# Nanobody mutations against a hemerythrin domain-containing protein

The target was a hemerythrin domain-containing protein from a Nitrospinota bacterium.

Target sequence: MKRSQELIRFSREHHPALVLARRVKLNAPGGGVFKRLAGEFPAKWKKEIAPHFAEEERSILPRLVAAGATELAERLQRDHAELRRLSTQAMGGDAAALKEFGKLIYDHIRFEERVLFPYYEKLTGLF

Starting nanobody, numbered sequentially along its chain: DVQLQASGGGSVQAGGSLRLSCVASQNISNFYLLGWYRQVPGSQRERVALILGGILIYAGSVEGRFTISRDNAKNSIYLQMNNLKPEDSAVYYCRASRRNDYWGQGTQVTVSS

Predicted complex (target, then binder):
Amino acid sequence: MKRSQELIRFSREHHPALVLARRVKLNAPGGGVFKRLAGEFPAKWKKEIAPHFAEEERSILPRLVAAGATELAERLQRDHAELRRLSTQAMGGDAAALKEFGKLIYDHIRFEERVLFPYYEKLTGLF
Amino acid sequence: DVQLQASGGGSVQAGGSLRLSCVASQNISNFYLLGWYRQVPGSQRERVALILGGILIYAGSVEGRFTISRDNAKNSIYLQMNNLKPEDSAVYYCRASRRNDYWGQGTQVTVSS
């Protein structure tokens, strides 16, 4: 069974977010690189990450619910809600929030790639 | 810190109706999950109905009979329970989640034959 074009697109969109997560992890909040990342973050959030979350909620979430995969649906929404909260704080200048955003977005993408998407492929690929 | 106050339970005969209410101490518009669960002694608390990301989810045993709703202006979550059966007897708990999980104290529903 082939991964849908939708999931292929979502996986491609994860790459820039993983790069952000790594750069946030490797750089101290007082440093110049971290300050540059913080300055770039609002645009990356608005143009890339927030629309990505919205699209997952529009297309993936209803099918998880219809299939009775409530625990996966709850995890998806819990992580997205916390990442939205952290993004607001990070855009307000909270360096610790950006650091925590980097940790959570990495763990969230791993969840999607290793758990959620394989389940979703089986759900949609089984006829 | 959010507090949830559940109410509306009581005793009814099978086939009857009850409406549960849960009032939050804060605005509920920013919660990603609002819901009702129930528990009988000796069993796990089970999901009854959720509002999750704007989607309504019901346990199969209550679908078509129960309706979850919210009123953001009143910071309230409701569960309308119709055509009640003896197996619906339980303590009903409301839940609201954003950063933390918050639970109401429970309200008893007893349905007699």
């Amino acid at each position: 069974m082939k991964r849908s074009q939708e999931l292929i697109r979502f996986s491609r969109e994860h790459h820039p977010a993983l790069v952000l997560a790594r750069r946030v992890k490797l750089n101290a909040p007082g440093g110049g690189v971290f300050k540059r990342l913080a300055g770039e973050f609002p645009a990356k959030w608005k143009k890339e990450i927030a629309p990505h979350f919205a699209e997952e909620e529009r297309s993936i979430l209803p099918r998880l619910v219809a299939a009775g995969a409530t625990e996966l649906a709850e995890r998806l929404q819990r992580d997205h809600a916390e990442l939205r909260r952290l993004s607001t704080q990070a855009m307000g200048g909270d360096a610790a929030a950006l650091k925590e955003f980097g940790k959570l977005i990495y763990d969230h993408i791993r969840f999607e790639e290793r758990v959620l998407f394989p389940y979703y492929e089986k759900l949609t690929g089984l006829f | 810190d959010v507090q949830l106050q559940a109410s509306g339970g009581g005793s009814v005969q099978a086939g009857g109706s009850l409406r549960l209410s849960c009032v939050a101490s804060q605005n509920i518009s920013n919660f990603y999950l609002l819901g009702w669960y129930r528990q009988v002694p000796g069993s796990q608390r089970e999901r009854v109905a959720l509002i999750l990301g704007g989607i309504l989810i019901y346990a199969g045993s209550v679908e078509g009979r129960f309706t979850i709703s919210r009123d953001n202006a009143k910071n309230s979550i409701y569960l309308q329970m119709n055509n009640l059966k003896p197996e619906d007897s339980a303590v009903y708990y409301c839940r609201a989640s954003r950063r933390n999980d918050y639970w109401g104290q429970g309200t008893q529903v007893t349905v007699s034959s």

Every structure and outcome described here was predicted by a model, and none was measured experimentally.

## CDR2 and CDR1 against the target's helices

In round 1, scoring of Gly54→Asp with Ile55→Glu placed predicted affinity far below the running best, the starting design. In the binder's CDR2, Ile55 had rested on target Leu61 and Pro62, while Gly54 had no consistent contact. The variant could not be placed reliably. A carboxylate probably suited this nonpolar patch poorly, although losing glycine's backbone flexibility may also have mattered.

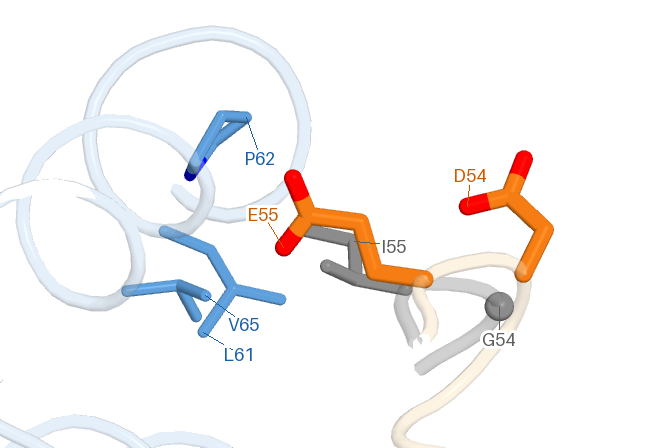
Gly54→Asp and Ile55→Glu overlaid on the earlier pose near target Leu61, Pro62 and Val65, with old side chains gray, new ones orange and target residues blue. Dashes in these pictures mark polar contacts in a single prediction; the text goes by what most predictions agree on, which may be fewer bonds.

Round 2 tested Leu50→Met with Leu52→Val, and predicted affinity dropped steeply. Of these CDR2 residues, Leu50 had only grazed target Thr70 and Glu74, whereas Leu52 had sat against target Ala73, Glu74 and Gln77. No dependable binding mode emerged. The shorter valine may have failed to reach that surface, but the mutations were not separated here.

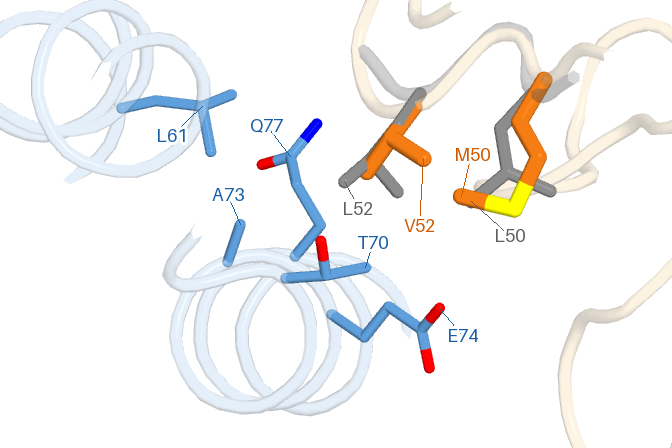
Leu50→Met and Leu52→Val beside target Thr70, Ala73, Glu74 and Gln77.

In round 3, the variant with Tyr32→Arg and Arg99→Lys sank far below the running best in modelled affinity. Binder Tyr32, in CDR1, had lain across target Gln77, Arg78 and Ala81, and binder Arg99, in CDR3, had touched the like-charged target Arg85. The new complex was uncertain. Replacing an aromatic ring with a positive charge beside target Arg78 was a plausible cause.

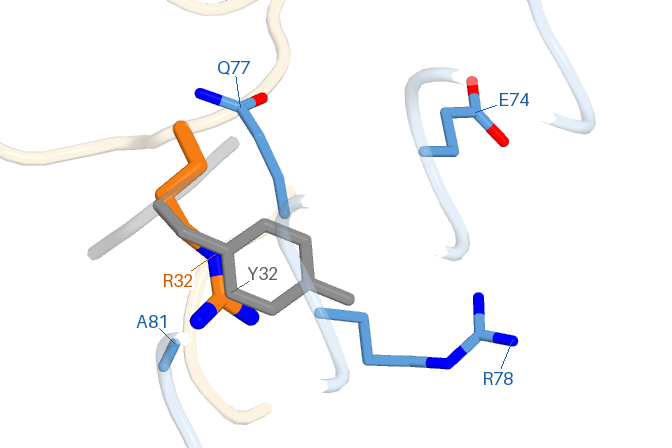
Tyr32→Arg beside target Glu74, Gln77, Arg78 and Ala81.

For round 4, the model suggested that Tyr32→Glu with Ile55→Tyr left affinity far lower than before. The pair removed the ring facing target Gln77, Arg78 and Ala81 and added a bulky one at target Leu61 and Pro62. Either lost packing or crowding could have been responsible, and there was no trustworthy pose to distinguish them.

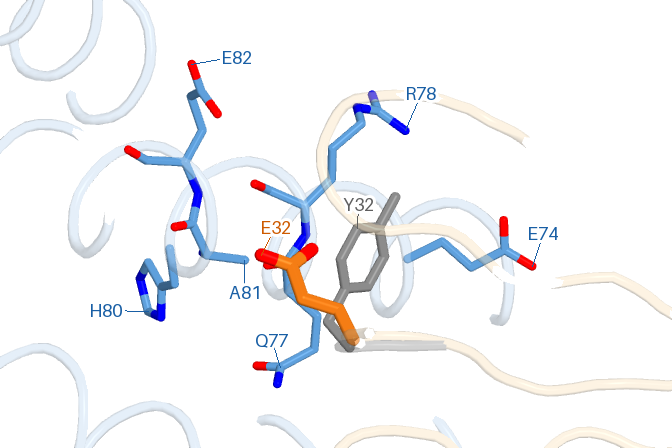
Tyr32→Glu overlaid on the earlier pose near target Gln77, Arg78 and Ala81.

## The CDR3 contact and the CDR2 loop

Scoring of Arg99→Thr in round 5 placed predicted affinity about level with the running best. The binder's arginine had pressed against target Arg85 despite their shared charge, whereas threonine formed hydrogen bonds to target Glu82 and Arg85. These bonds and the relief of repulsion may only have offset the lost packing. The mutation was not carried forward.

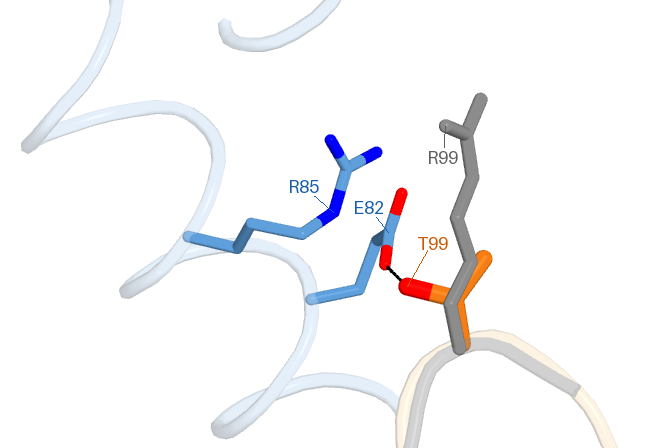
Arg99→Thr beside target Glu82 and Arg85.

Round 6 combined Ile55→Phe with Ile57→Glu, and computed affinity fell sharply. The two CDR2 isoleucines had covered a hydrophobic patch, Ile55 on target Leu61 and Pro62 and Ile57 on target Val65. The model found no convincing placement for the variant. Phenylalanine may have been too large, or glutamate too costly to strip of water against a nonpolar surface.

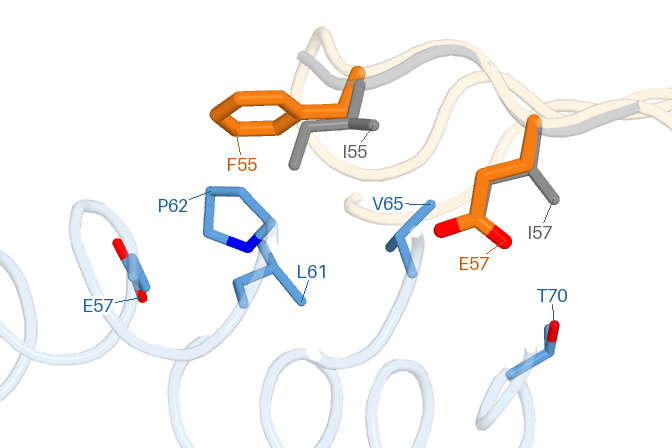
Ile55→Phe and Ile57→Glu overlaid on the earlier pose near target Leu61, Pro62 and Val65.

With Leu33→Glu and Gly53→Lys in round 7, expected affinity sank far below the running best. Binder Leu33, in CDR1, had leaned on target Glu74, and binder Gly53, in CDR2, had brushed target Leu61 and Gln77. The variant's orientation was unresolved. Glutamate would probably repel target Glu74, and lysine may not have fitted where there had been no side chain.

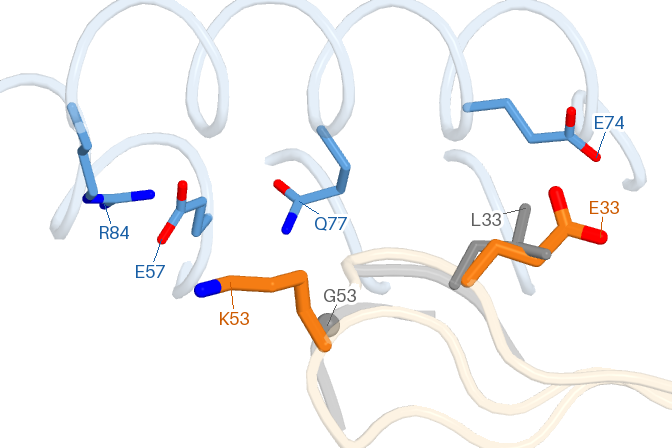
Leu33→Glu and Gly53→Lys overlaid on the earlier pose near target Glu57, Glu74, Gln77 and Arg84.

## Around target Val65 and Glu74

In round 8, the model suggested that Ile57→Val with Arg95→Lys left affinity higher than before. Binder Val57 kept the contact with target Val65 using one carbon fewer. In CDR3, Lys95 lost the salt bridge that Arg95 had made with target Glu74 and had no stable target contact, but the binder's framework Arg47 gained a bridge to that glutamate. The improvement could have come from a closer fit at position 57 or from the rearranged charge pairing. Both mutations entered the running best.

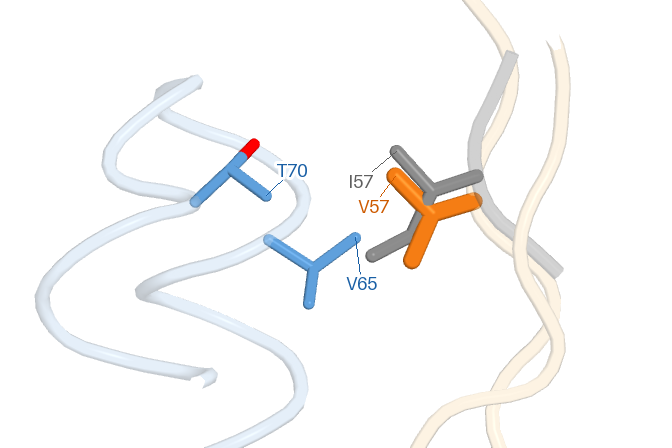
Ile57→Val beside target Val65 and Thr70.

Scoring of Leu33→Arg with Ile55→Val in round 9 placed predicted affinity above the running best. Binder Arg33 still lay against target Glu74, as leucine had, and added a salt bridge to it. Arginine can do both because its charged group ends a long aliphatic stem. Binder Val55 retained the contacts with target Leu61, Pro62 and Val65 that isoleucine had made in the preceding design. The salt bridge was a likely contributor, though it was not isolated, and both mutations were carried forward.

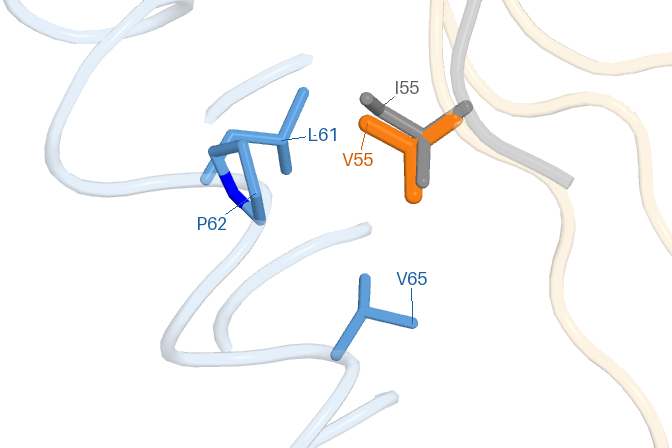
Ile55→Val beside target Leu61, Pro62 and Val65.

## Around target Ala73 and Gln77

Round 10 paired Tyr32→Ile with Gly53→Phe, and predicted affinity went down by a wide margin. Binder Tyr32 had spanned target Gln77, Arg78 and Ala81, while binder Gly53 had just reached Gln77. No reliable complex was obtained. Isoleucine lacks a flat aromatic face, and phenylalanine may have crowded the loop or strained a conformation that needed glycine.

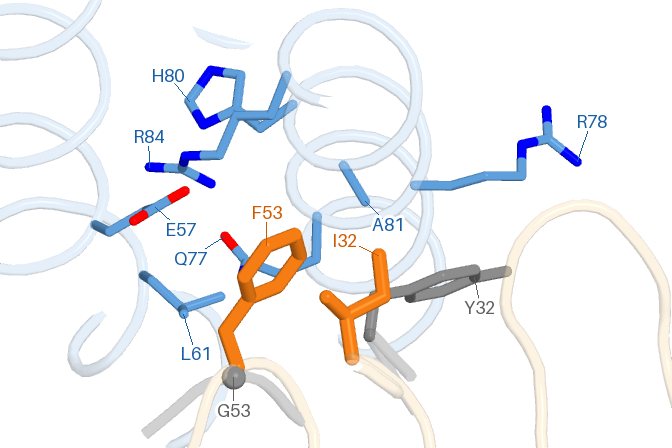
Tyr32→Ile and Gly53→Phe overlaid on the earlier pose near target Leu61, Gln77, Arg78 and Ala81.

In round 11, the Leu52→Asn variant's modelled affinity fell far below the running best. Binder Leu52 had nestled against target Ala73, Glu74 and Gln77, and without it the model could not settle on a pose. Asparagine is similarly branched but smaller and polar, suggesting that the site needed a nonpolar group against the alanine and the carbon stems of its neighbors.

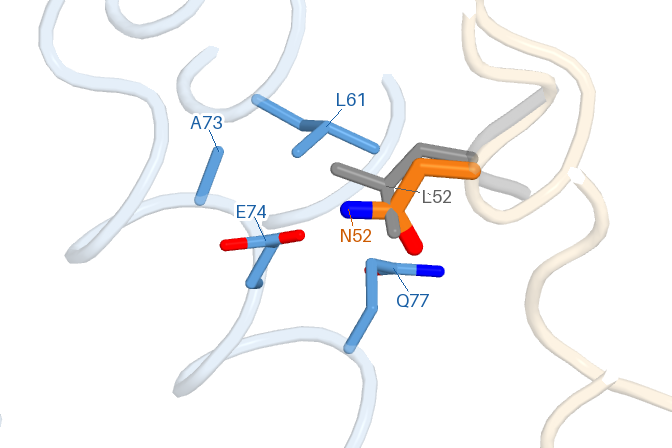
Leu52→Asn overlaid on the earlier pose near target Leu61, Ala73, Glu74 and Gln77.

For round 12, the model suggested that Leu52→Val alone left affinity far lower than before. Leucine's fit against target Ala73, Glu74 and Gln77 again gave way to an uncertain complex. Hydrophobicity was apparently insufficient without leucine's reach and shape. This mutation might therefore have been enough to explain round 2.

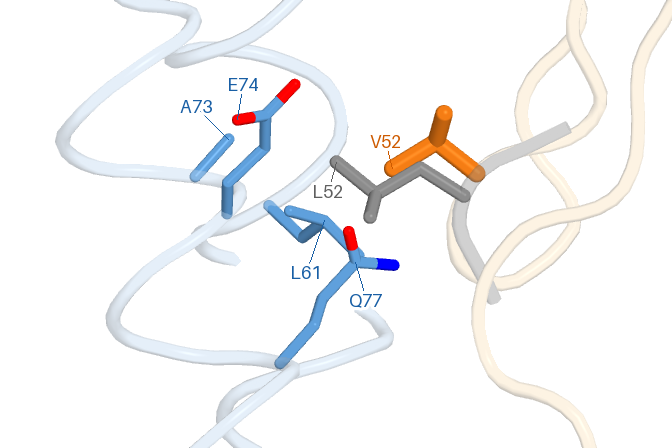
Leu52→Val beside target Leu61, Ala73, Glu74 and Gln77.

Scoring of Leu52→His with Arg99→Lys in round 13 placed predicted affinity far below the running best. By this stage, binder Arg99 had formed a salt bridge with target Glu82 while still touching target Arg85. The variant had no credible pose. Given the two preceding rounds, the likelier cause was histidine's polar ring replacing leucine against target Ala73, Glu74 and Gln77, although a cost from lysine could not be excluded.

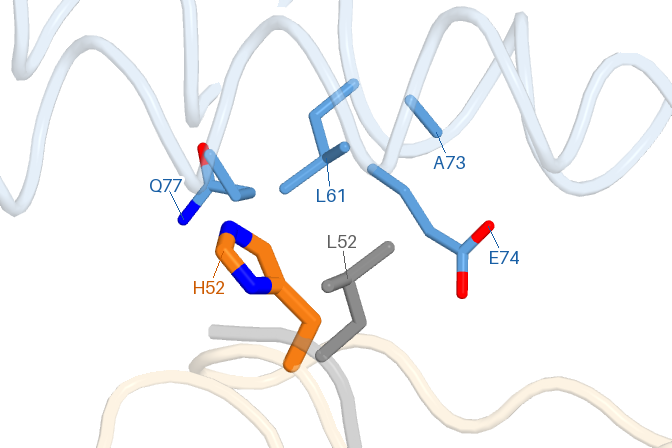
Leu52→His overlaid on the earlier pose near target Leu61, Ala73, Glu74 and Gln77.

## The flanks at target Val65 and Arg85

Round 14 tested Val57→His, and computed affinity dropped heavily. The binder's histidine touched target Val65 just as valine had, so the contacts alone did not explain the loss. A larger, more polar side chain may have been a poor match for this nonpolar spot.

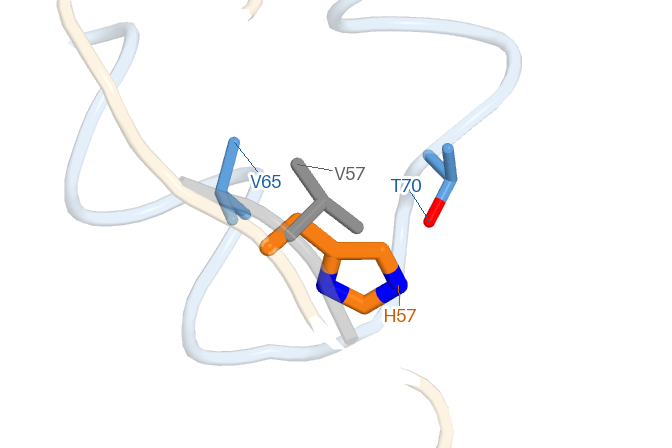
Val57→His beside target Val65 and Thr70.

In round 15, the Arg99→Gln variant's expected affinity stayed about level with the running best. Glutamine kept the contact with target Arg85 but gave up both the salt bridge to target Glu82 and the like-charge pairing with Arg85. Those attractions and repulsions may have roughly cancelled, or the position may have contributed little, which would also fit round 5. Binder Arg99 was retained.

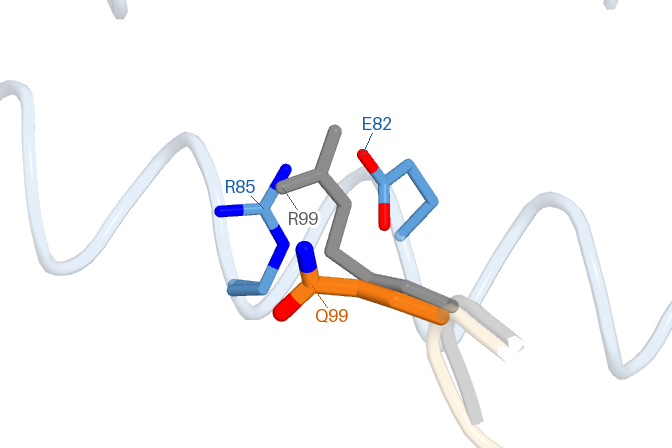
Arg99→Gln beside target Glu82 and Arg85.

## CDR1 over target Arg78 and Ala81

For round 16, the model suggested that Tyr32→Asp with Arg99→Glu left affinity far lower than before. The variant could not be positioned with confidence. Aspartate was probably too small and polar to replace the ring over target Gln77, Arg78 and Ala81, even with a positive charge nearby. Binder Glu99 may also have been repelled by target Glu82, the former salt-bridge partner.

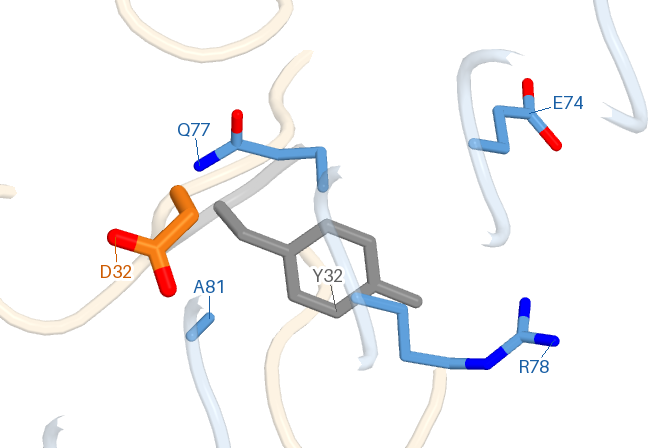
Tyr32→Asp beside target Glu74, Gln77, Arg78 and Ala81.

Scoring of Tyr32→Trp in round 17 placed predicted affinity above the running best. Tryptophan preserved the binder's contacts with target Gln77, Arg78 and Ala81 and extended them to target Glu74. The gain belonged to this single mutation, probably because the broader indole ring covered more of the helix. The variant became the running best.

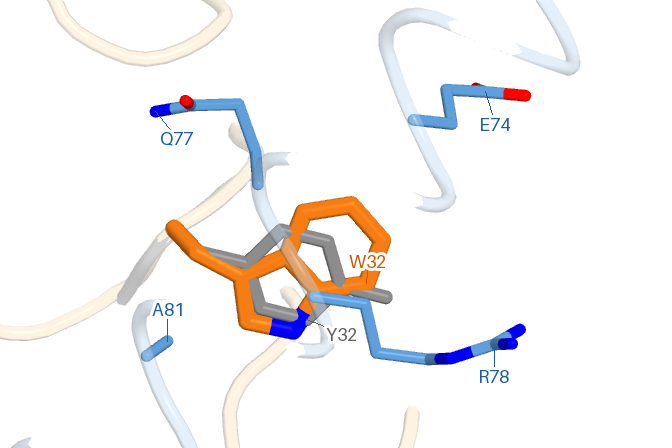
Tyr32→Trp beside target Glu74, Gln77, Arg78 and Ala81.

Round 18 combined Trp32→Tyr with Val55→Ile, and predicted affinity went down. Binder Tyr32 no longer reached target Glu74, and binder Ile55 touched target Leu61 and Val65 but lost Pro62. The result agreed with round 17, although any separate cost of isoleucine remained unknown. Neither reversion was kept.

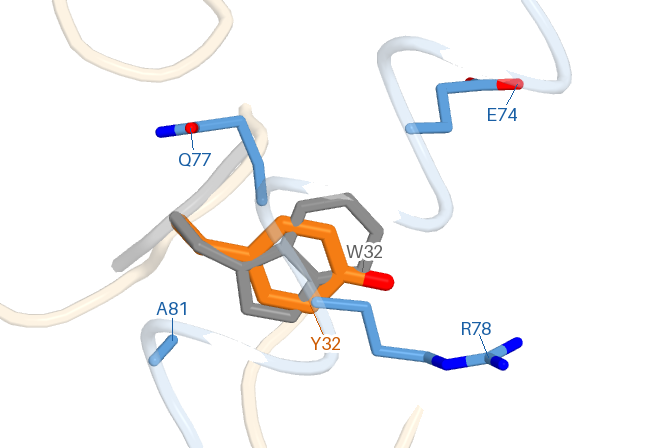
Trp32→Tyr beside target Glu74, Gln77, Arg78 and Ala81.

## The whole interface

The best design overall came from round 17 and carried Tyr32→Trp, Leu33→Arg, Ile55→Val, Ile57→Val and Arg95→Lys. It ranked far above the starting nanobody in the predictions, and its interface was modelled with confidence.

Final sequence: DVQLQASGGGSVQAGGSLRLSCVASQNISNFWRLGWYRQVPGSQRERVALILGGVLVYAGSVEGRFTISRDNAKNSIYLQMNNLKPEDSAVYYCKASRRNDYWGQGTQVTVSS

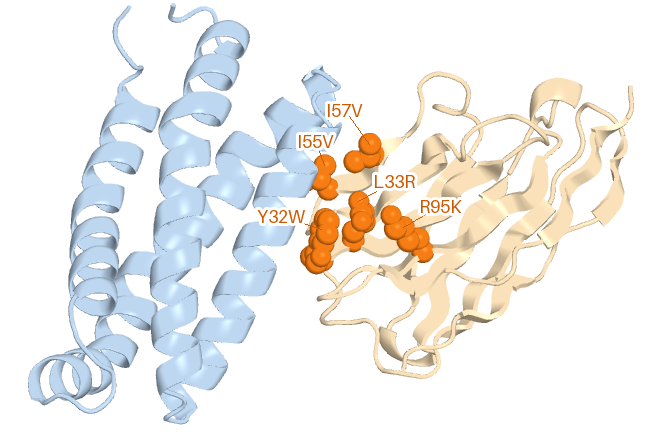
The final complex, with the target pale blue, the binder pale orange and side chains that differ from the start as orange spheres.

The predictions favored a binder anchored on the target's helical surface by positions 32 and 52. Binder position 32 did best with a broad aromatic ring, tryptophan ahead of tyrosine, across target Glu74, Gln77, Arg78 and Ala81. Position 52 favored leucine against target Ala73, Glu74 and Gln77, and either valine or asparagine alone caused a large predicted loss.

Small aliphatic residues at binder positions 55 and 57 suited the patch of target Leu61, Pro62 and Val65, although each valine arrived with another mutation. Target Glu74 had a positive partner in the favored designs, ultimately binder Arg33, with framework Arg47 left resting on target Thr70. Binder position 99 was more permissive, accepting threonine or glutamine with little predicted change.

The predictions argued most directly against shortening binder Leu52, making it polar, or placing histidine at position 57. On evidence from paired mutations only, they also disfavored non-aromatic residues at binder position 32, large side chains in place of Gly53, aromatic rings at 55, and acidic residues at 33, 54, 55 or 57.